# A nanobody on the helix and loop of PaaI

Picture a proline, its rigid ring set just after two leucines in a loop near the end of a protein chain. This was the landmark of our site on the bacterial acyl-coenzyme A thioesterase PaaI, and facing it was a nanobody of 124 residues.

The target sequence: MTDRDTRTDAQALAEACAEAMWAEDHASRGLGMRIDAIAPGRATLSMEISQAMVNGHGIAHGGFIFTLADSAFAFACNGYDNITVAQSNQITYLAPGRLGERLTATAHEVARPGRSGLYDVRVTNPDGTVIAEFRGQSRSLGKPLLPRPDPEGGEK

The starting nanobody: QVQLVETGGGLVQPGGSLRLSCTASGFTFSEYPMNWVRQAPGKGLEWLSLISGKGSYISYADSVKGRFTISRDNAKNTLYLQMNSLQPDDTAVYFCARMKFSISSSGLLYFSHWGQGTQVTVSS

Backbone model:
């Protein structure tokens, strides 16, 4: 809280935003995702590929891999206390995700001009094989994600 | 299943101090930002303070900054509010609240769960 506040205020804010989002993220939690790391403009999430996610050959349907990448993107772009939504997303599948593998999505900010954001997410398996590459285009709405000090707001 | 129970309210003279506690159960306490809010007689809810799950991010409403201190003990599933320099205008029911994803364009509070509240009365 003390001297680290000047450099780590951005880190603490990003973590608080991620906690707020995670608390009611029924989709990510329901698929068994975990937040492994959070930083300003960055997020690492992981998910084990379960029986419910695979076809008859034990290969994950791409939609589950997309959802993992999309969640990592969402946490990366929402770390600035400014509600930010996905505008356009693209994924390229490079290798199969297989039953029992814990896939890791690592998201990072490429650019954040104005209200726009551009983020890359790489999905890997435990061997380091790249499963997918994802690019998310975000738009910030200009509204805080966390409660704000407002001395008159509590009188309603 | 989620429960939040506030304790520590009471009657105190102006200038006095009081420490509120909020015991949480039914969820993984350390994963949630927690808040203190209050409701004075005949008024709406007033957000006072937020602390992140790790305790690393803290914010205060201007009305209490410098007088109130929020803290948490995740090992005990307990949230605290240390209130110093209390004045009659601090008289209210105090609630702890579990954080919900918030859209705060007008300062509205969005909390998923609330305690029953504890009364704080500041009067001579």

Every verdict on binding here came from scoring the interface of a predicted structure, and nothing was measured. Residues are numbered sequentially along each chain, not by an antibody scheme. Each variant was made from the best design so far, its parent, and compared with it.

## The starting interface

That proline was the target's Pro147, and the nanobody surrounded it with Trp47, Leu50 and Met99. Beside it ran an alanine-rich target helix, presenting Ala12, Ala16, Ala20 and Ala23 to the binder's Tyr57, Ser52, Pro33 and Tyr32, respectively. The target's Glu15 and Glu24 formed salt bridges with the binder's Lys54 and Arg98, while its Glu19 took hydrogen bonds from the backbone of CDR2.

## CDR1 and CDR2 along the helix

We begin with S52Y and F111W, a variant that ranked far worse than the starting design. The binder's Ser52, in CDR2, had rested on the target's Ala16, whereas Phe111 in CDR3 had no consistent partner. A tyrosine ring may have been too large so close to the helix, but the variant could not be placed reliably, and either replacement could have been responsible.

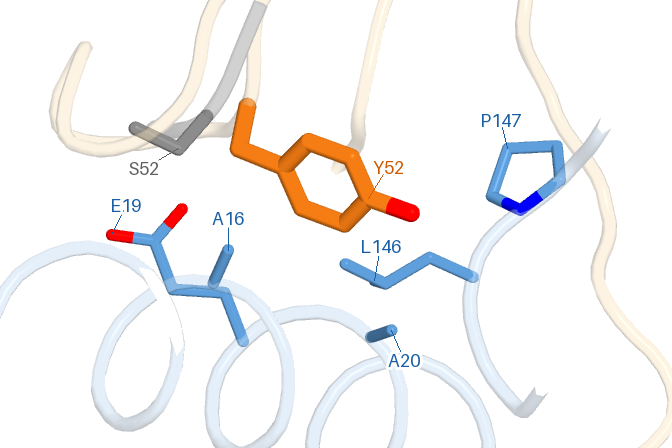
The S52Y replacement, with the old side chain in gray, the new one in orange, and target residues including Ala16, Glu19 and Ala20 in blue. These views use one predicted model apiece and draw its polar contacts as dashes; the text goes by what most predictions agree on, which may be fewer bonds.

The pairing of E31Y and N35G, both in CDR1, was far inferior by the score. The binder's Glu31 had only brushed the target's Glu19, Trp22 and Arg29, and its Asn35 had just reached the landmark proline. Such light contacts did not explain the loss, and no dependable pose emerged to show new ones. Glycine at 35 might have removed support within the nanobody itself.

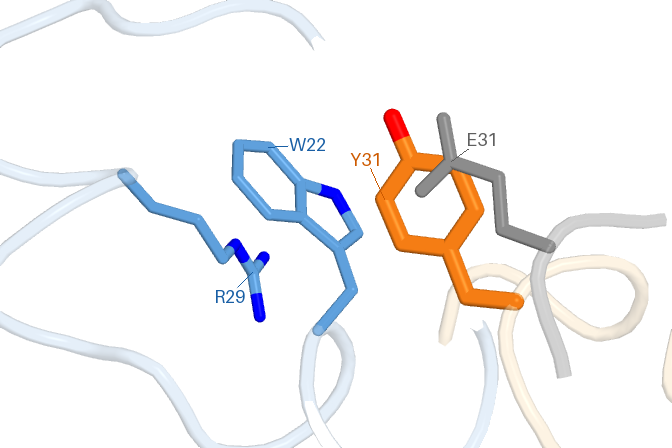
E31Y beside the target's Trp22 and Arg29.

With S52K and I103L, the nanobody ranked far worse. Before the change, its Ser52 had lain against the target's Ala16, and its Ile103, in CDR3, against the target's Ile83. Afterwards, its position on the target was uncertain. Leucine keeps the size and hydrophobicity of isoleucine, so suspicion fell more on the long, charged lysine, although neither was tested alone.

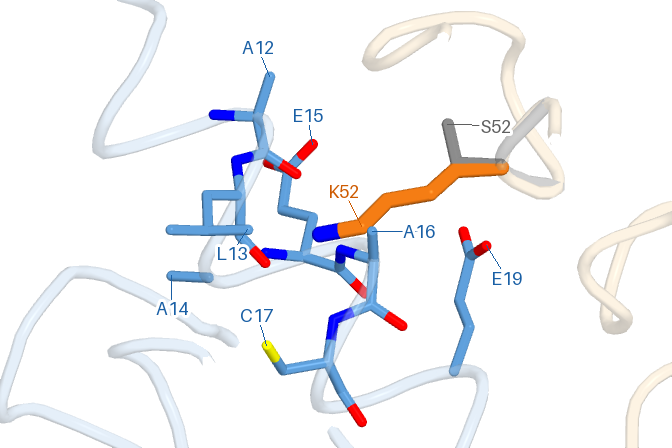
S52K, with the variant laid onto the parent's pose, near the target's Glu15, Ala16 and Glu19.

Two CDR2 replacements, L50E and S56R, gave a variant far inferior by the score, so the starting design remained the parent. The binder's Leu50 had covered part of the target's Pro147, while Ser56 had grazed the helix at Ala12 and Glu15. There was no trustworthy pose to inspect, but a carboxylate against a proline ring would probably lose water without gaining a polar partner.

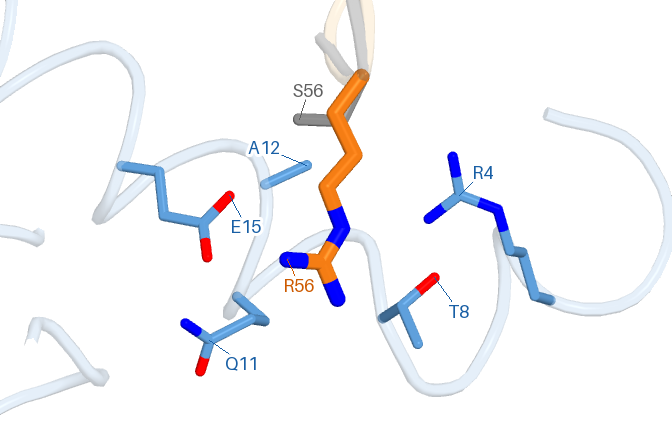
S56R, with the variant superimposed on the parent's pose, near the target's Gln11, Ala12 and Glu15.

## Where the helix meets the loop

The next variant combined S56G, M99Y, Y110N and S112R, and it ranked better. In CDR3, Met99 had touched the target's Ala20, Leu146 and Pro147, and Tyr99 kept the two loop contacts. Aromatic rings often sit well against proline, which offered one plausible explanation. The binder's Gly56 only skimmed the target's Ala12, position 110 had no lasting contact before or after, and Arg112 gave up serine's faint touch on the target's Glu24.

The whole pose also moved. The binder's Leu50 reached the target's Leu146, its Phe101 reached Ala20, and its Ile103 traded Ile83 for Leu141, while the salt bridge from Lys54 disappeared. No single replacement could claim the gain, and all four were carried forward.

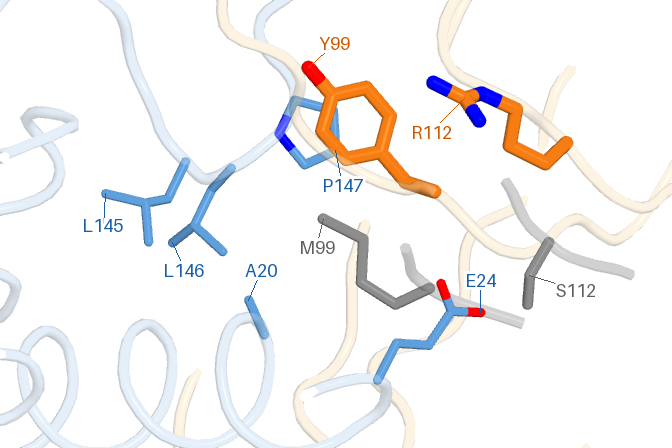
M99Y and S112R with the target's Ala20, Glu24, Leu145, Leu146 and Pro147.

P33I, made alone in CDR1, was superior by the score and joined the parent. The binder's proline had leaned on the target's Glu19, whereas isoleucine settled on Ala20, whose methyl group was a natural partner for a branched hydrocarbon. Two polar links appeared elsewhere: the binder's Tyr99 hydrogen-bonded to the target backbone at Leu145, and its Lys100 formed a salt bridge with the target's Glu24. The recently gained contacts of the binder's Leu50 and Ile103 lapsed. Here the credit belonged to one replacement, although it may have acted partly by repositioning CDR3.

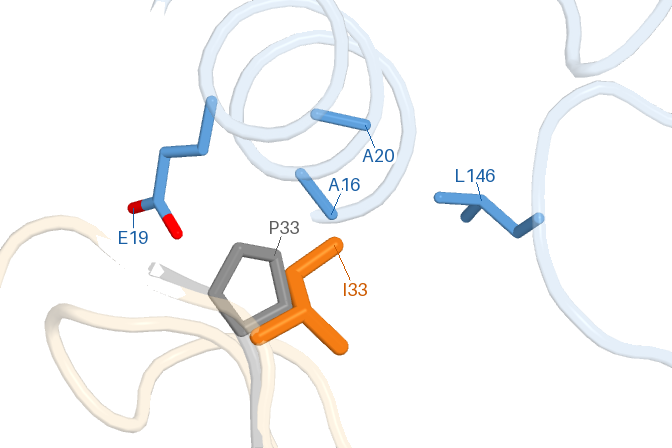
P33I among the target's Ala16, Glu19, Ala20 and Leu146.

After G56A, the ranking was essentially unchanged, and the parent kept its glycine. Either residue at this CDR2 position made only glancing contact with the target's Ala12, so an extra methyl group apparently had little to do.

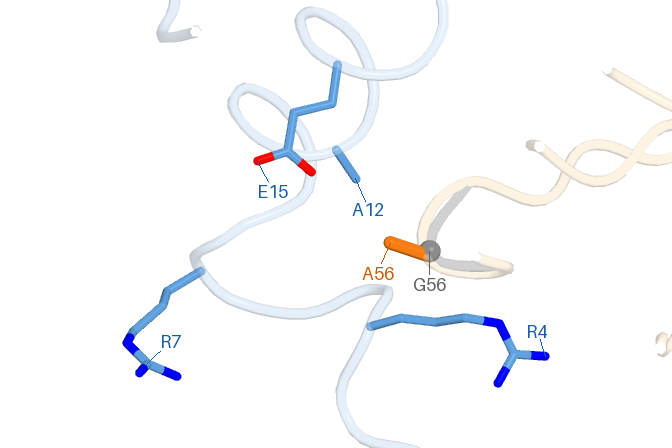
G56A near the target's Arg4, Arg7, Ala12 and Glu15.

A variant carrying Y57W and Y99L ranked far worse. In CDR2, Tyr57 had spanned the target from Ala12, Leu13 and Ala16 on the helix to Leu146 on the loop, but tryptophan held only the helix. The binder's Leu99 still met the target's Pro147, yet it lost Leu146 and, lacking a hydroxyl, the hydrogen bond to Leu145. The binder's Lys100 salt bridge also went, as did contacts from its Phe101 to the target's Met21 and its Phe111 to Pro147. Together, the replacements seemed to loosen the hold on the loop.

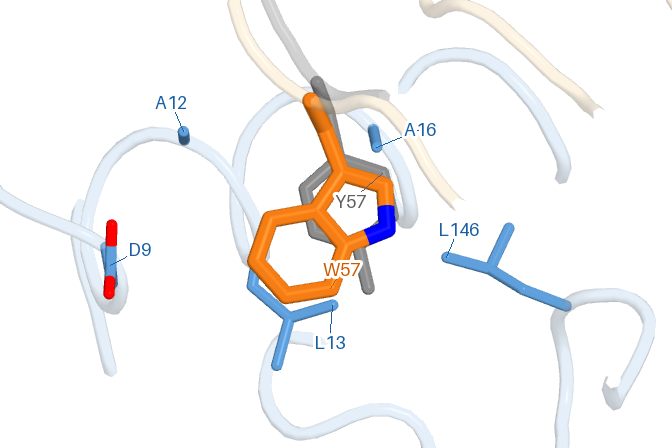
Y57W with the target's Ala12, Leu13, Ala16 and Leu146.

## The charged rim and the proline loop

Y32L together with L50F was inferior by the score. In the parent, Tyr32 of CDR1 lay on the target's Ala23 and hydrogen-bonded to Glu24. Leucine hardly reached the first and could not bond to the second, and the binder's Arg98 and Lys100 both lost their salt bridges to that glutamate. The binder did gain packing on the target loop, with Phe50 adding Leu146 and Ile33 adding Pro147, but this apparently could not repay the polar losses.

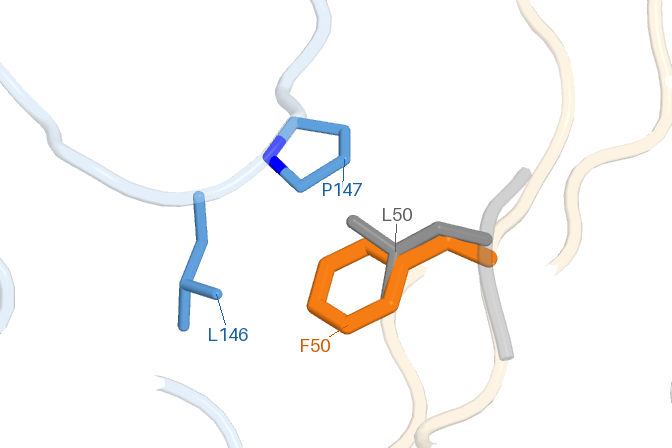
L50F beside the target's Leu146 and Pro147.

When Y32H was combined with I103G, the design ranked worse. Histidine can form hydrogen bonds, but this shorter side chain made none to the target's Glu24 and scarcely met Ala23, and the binder's Arg98 again lost its salt bridge. In this parent, Ile103 had rested on the target's Ile83 and used its backbone to hydrogen-bond to the target's Lys143. Glycine kept only a trace of the Ile83 contact. Either set of losses could have mattered.

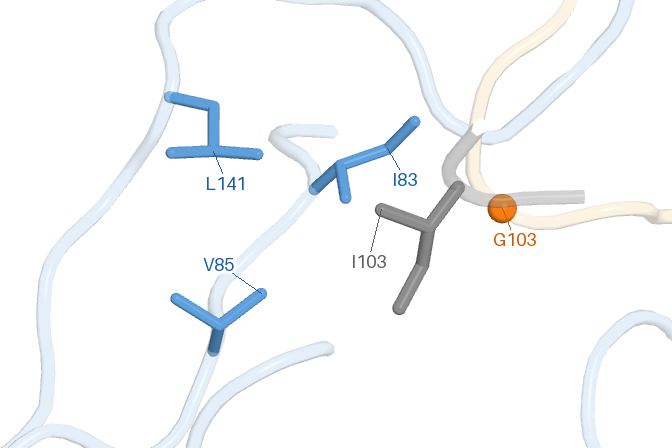
I103G with the target's Ile83, Val85 and Leu141.

Then came E31D with Y99G, far inferior to the parent by the score. By now the binder's Glu31 had a salt bridge to the target's Arg29, which aspartate, one carbon shorter, did not keep; it merely brushed the helix at Glu19 and Ala23. Gly99 surrendered the tyrosine's hydrogen bond and nearly all its packing on the loop. The nanobody shifted, and its Trp47 and Leu50 came off the target's Pro147, although its Phe111 picked up Arg148 and Pro149. Removing the ring may have unseated the whole cluster around the proline.

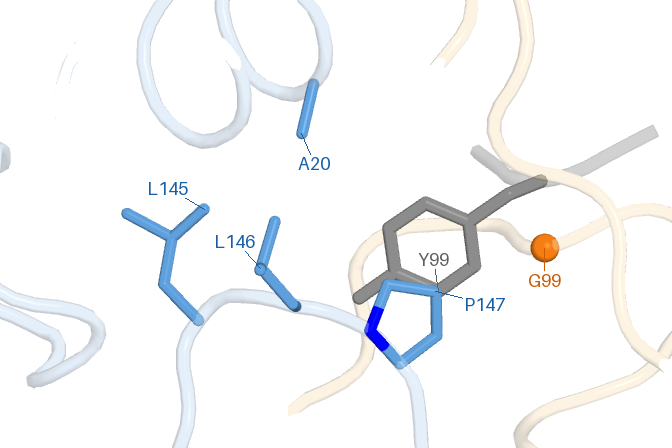
Y99G facing the target's Ala20, Leu145, Leu146 and Pro147.

## The alanine face and the nonpolar patch under CDR3

The neighbouring CDR2 replacements G56P and Y57T ranked worse than the parent. Pro56 lost glycine's light touch on the target. Thr57 hydrogen-bonded to the target backbone at Ala12 and still packed against Ala12 and Ala16, but it no longer reached Leu13 or Leu146. The binder's Ile33 and Ile103 gained contacts, while its Ser52 and Lys100 lost packing and Tyr99 lost its hydrogen bond. A new polar bond, it seemed, was no substitute for the reach of a ring, though proline may also have constrained CDR2.

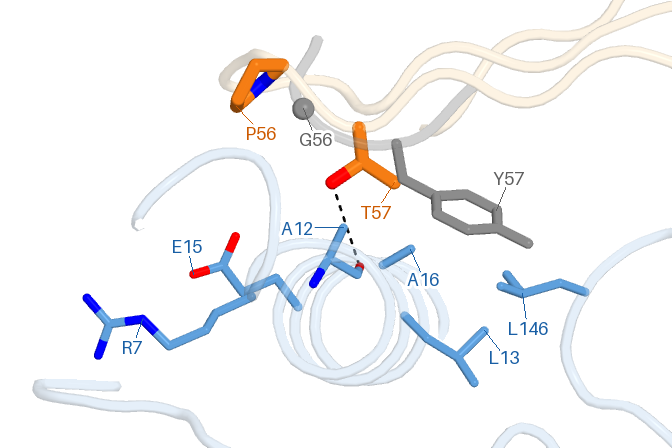
Y57T and G56P near the target's Ala12, Leu13, Ala16 and Leu146.

The variant with S52N and I103Y was superior by the score, and both replacements were kept. The binder's Asn52 preserved serine's contact with the target's Ala16 and added packing and a hydrogen bond to Glu19. A compact amide may have fitted where tyrosine and lysine had been too long. In CDR3, Tyr103 gave up the backbone bond to the target's Lys143 but covered Val85 as well as Ile83, laying a broad ring over a nonpolar patch. Both changes made chemical sense, and their contributions could not be separated.

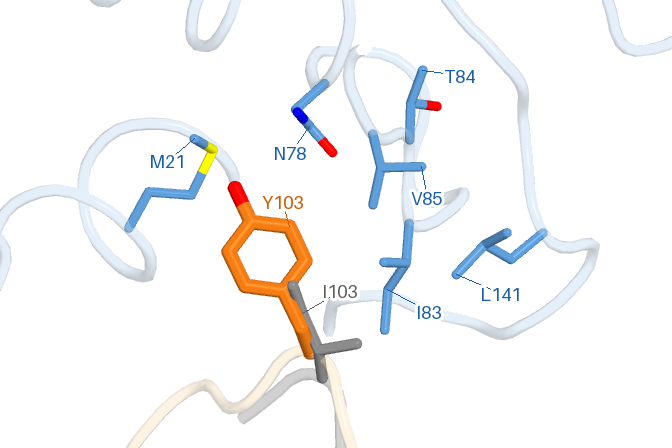
I103Y among target residues including Met21, Ile83, Val85 and Leu141.

Introducing Y57V and R98Y left the design ranking far worse. The binder's Tyr57 had bridged helix and loop, and Arg98 in CDR3 had paired with the target's Glu24. Valine lacks the reach for the first job and tyrosine the charge for the second. That explanation remained an inference, because the prediction settled on no convincing arrangement.

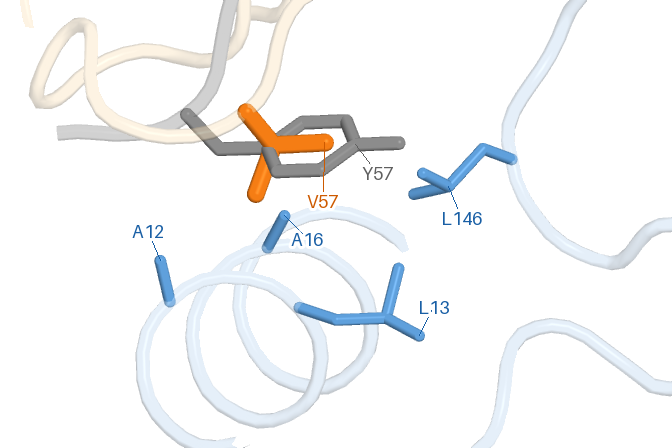
Y57V with the target's Ala12, Leu13, Ala16 and Leu146.

K54A with Y103G proved far inferior by the score. The binder's Lys54 had bonded through its backbone to the target's Glu19. Alanine has the same backbone yet hardly touched that residue, suggesting a local rearrangement of CDR2. Gly103 left the target's Val85 and most of Ile83 uncovered. The binder's Lys100 also lost its salt bridge, and renewed contact between its Tyr99 and the target's Leu146 did not compensate.

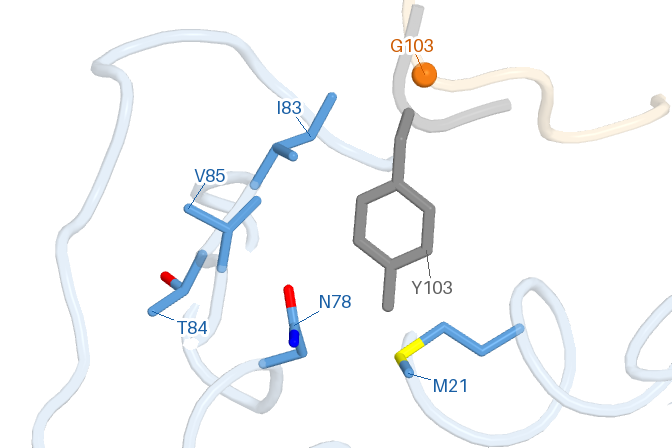
Y103G beside the target's Met21, Asn78, Ile83, Thr84 and Val85.

## The whole interface

The best design was therefore the one carrying P33I, S52N, S56G, M99Y, I103Y, Y110N and S112R. It ranked far better than the starting nanobody, and its interface was predicted with confidence.

Its sequence: QVQLVETGGGLVQPGGSLRLSCTASGFTFSEYIMNWVRQAPGKGLEWLSLINGKGGYISYADSVKGRFTISRDNAKNTLYLQMNSLQPDDTAVYFCARYKFSYSSSGLLNFRHWGQGTQVTVSS

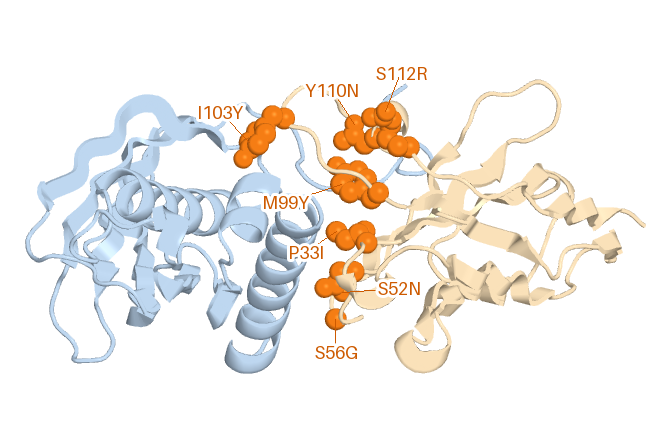
The final complex, with the target in pale blue, the binder in pale orange, and side chains that differ from the start as orange spheres.

So what did this target want? At its loop, the predictions favored a nonpolar, largely aromatic enclosure for Pro147, built from the binder's Trp47, Leu50, Tyr99 and Phe111, with Tyr99 also bonding to the target backbone. Along the helix, they favored a branched hydrophobic residue at binder position 33, a compact hydrogen-bond donor at 52, and a tyrosine at 57 that reached across to the loop. The patch around the target's Ile83 was best covered by the binder's aromatic Phe101 and Tyr103.

The predictions also favored keeping partners for the target's charges: Asn52 and the CDR2 backbone for Glu19, the binder's Tyr32, Arg98 and Lys100 for Glu24, and its Glu31 for Arg29. The warnings all came from paired replacements and so were less certain for any one position. On the binder, the predictions went against long or bulky residues at 52, a charge at 50, glycine at 103, and giving up the tyrosines at 32, 57 and 99.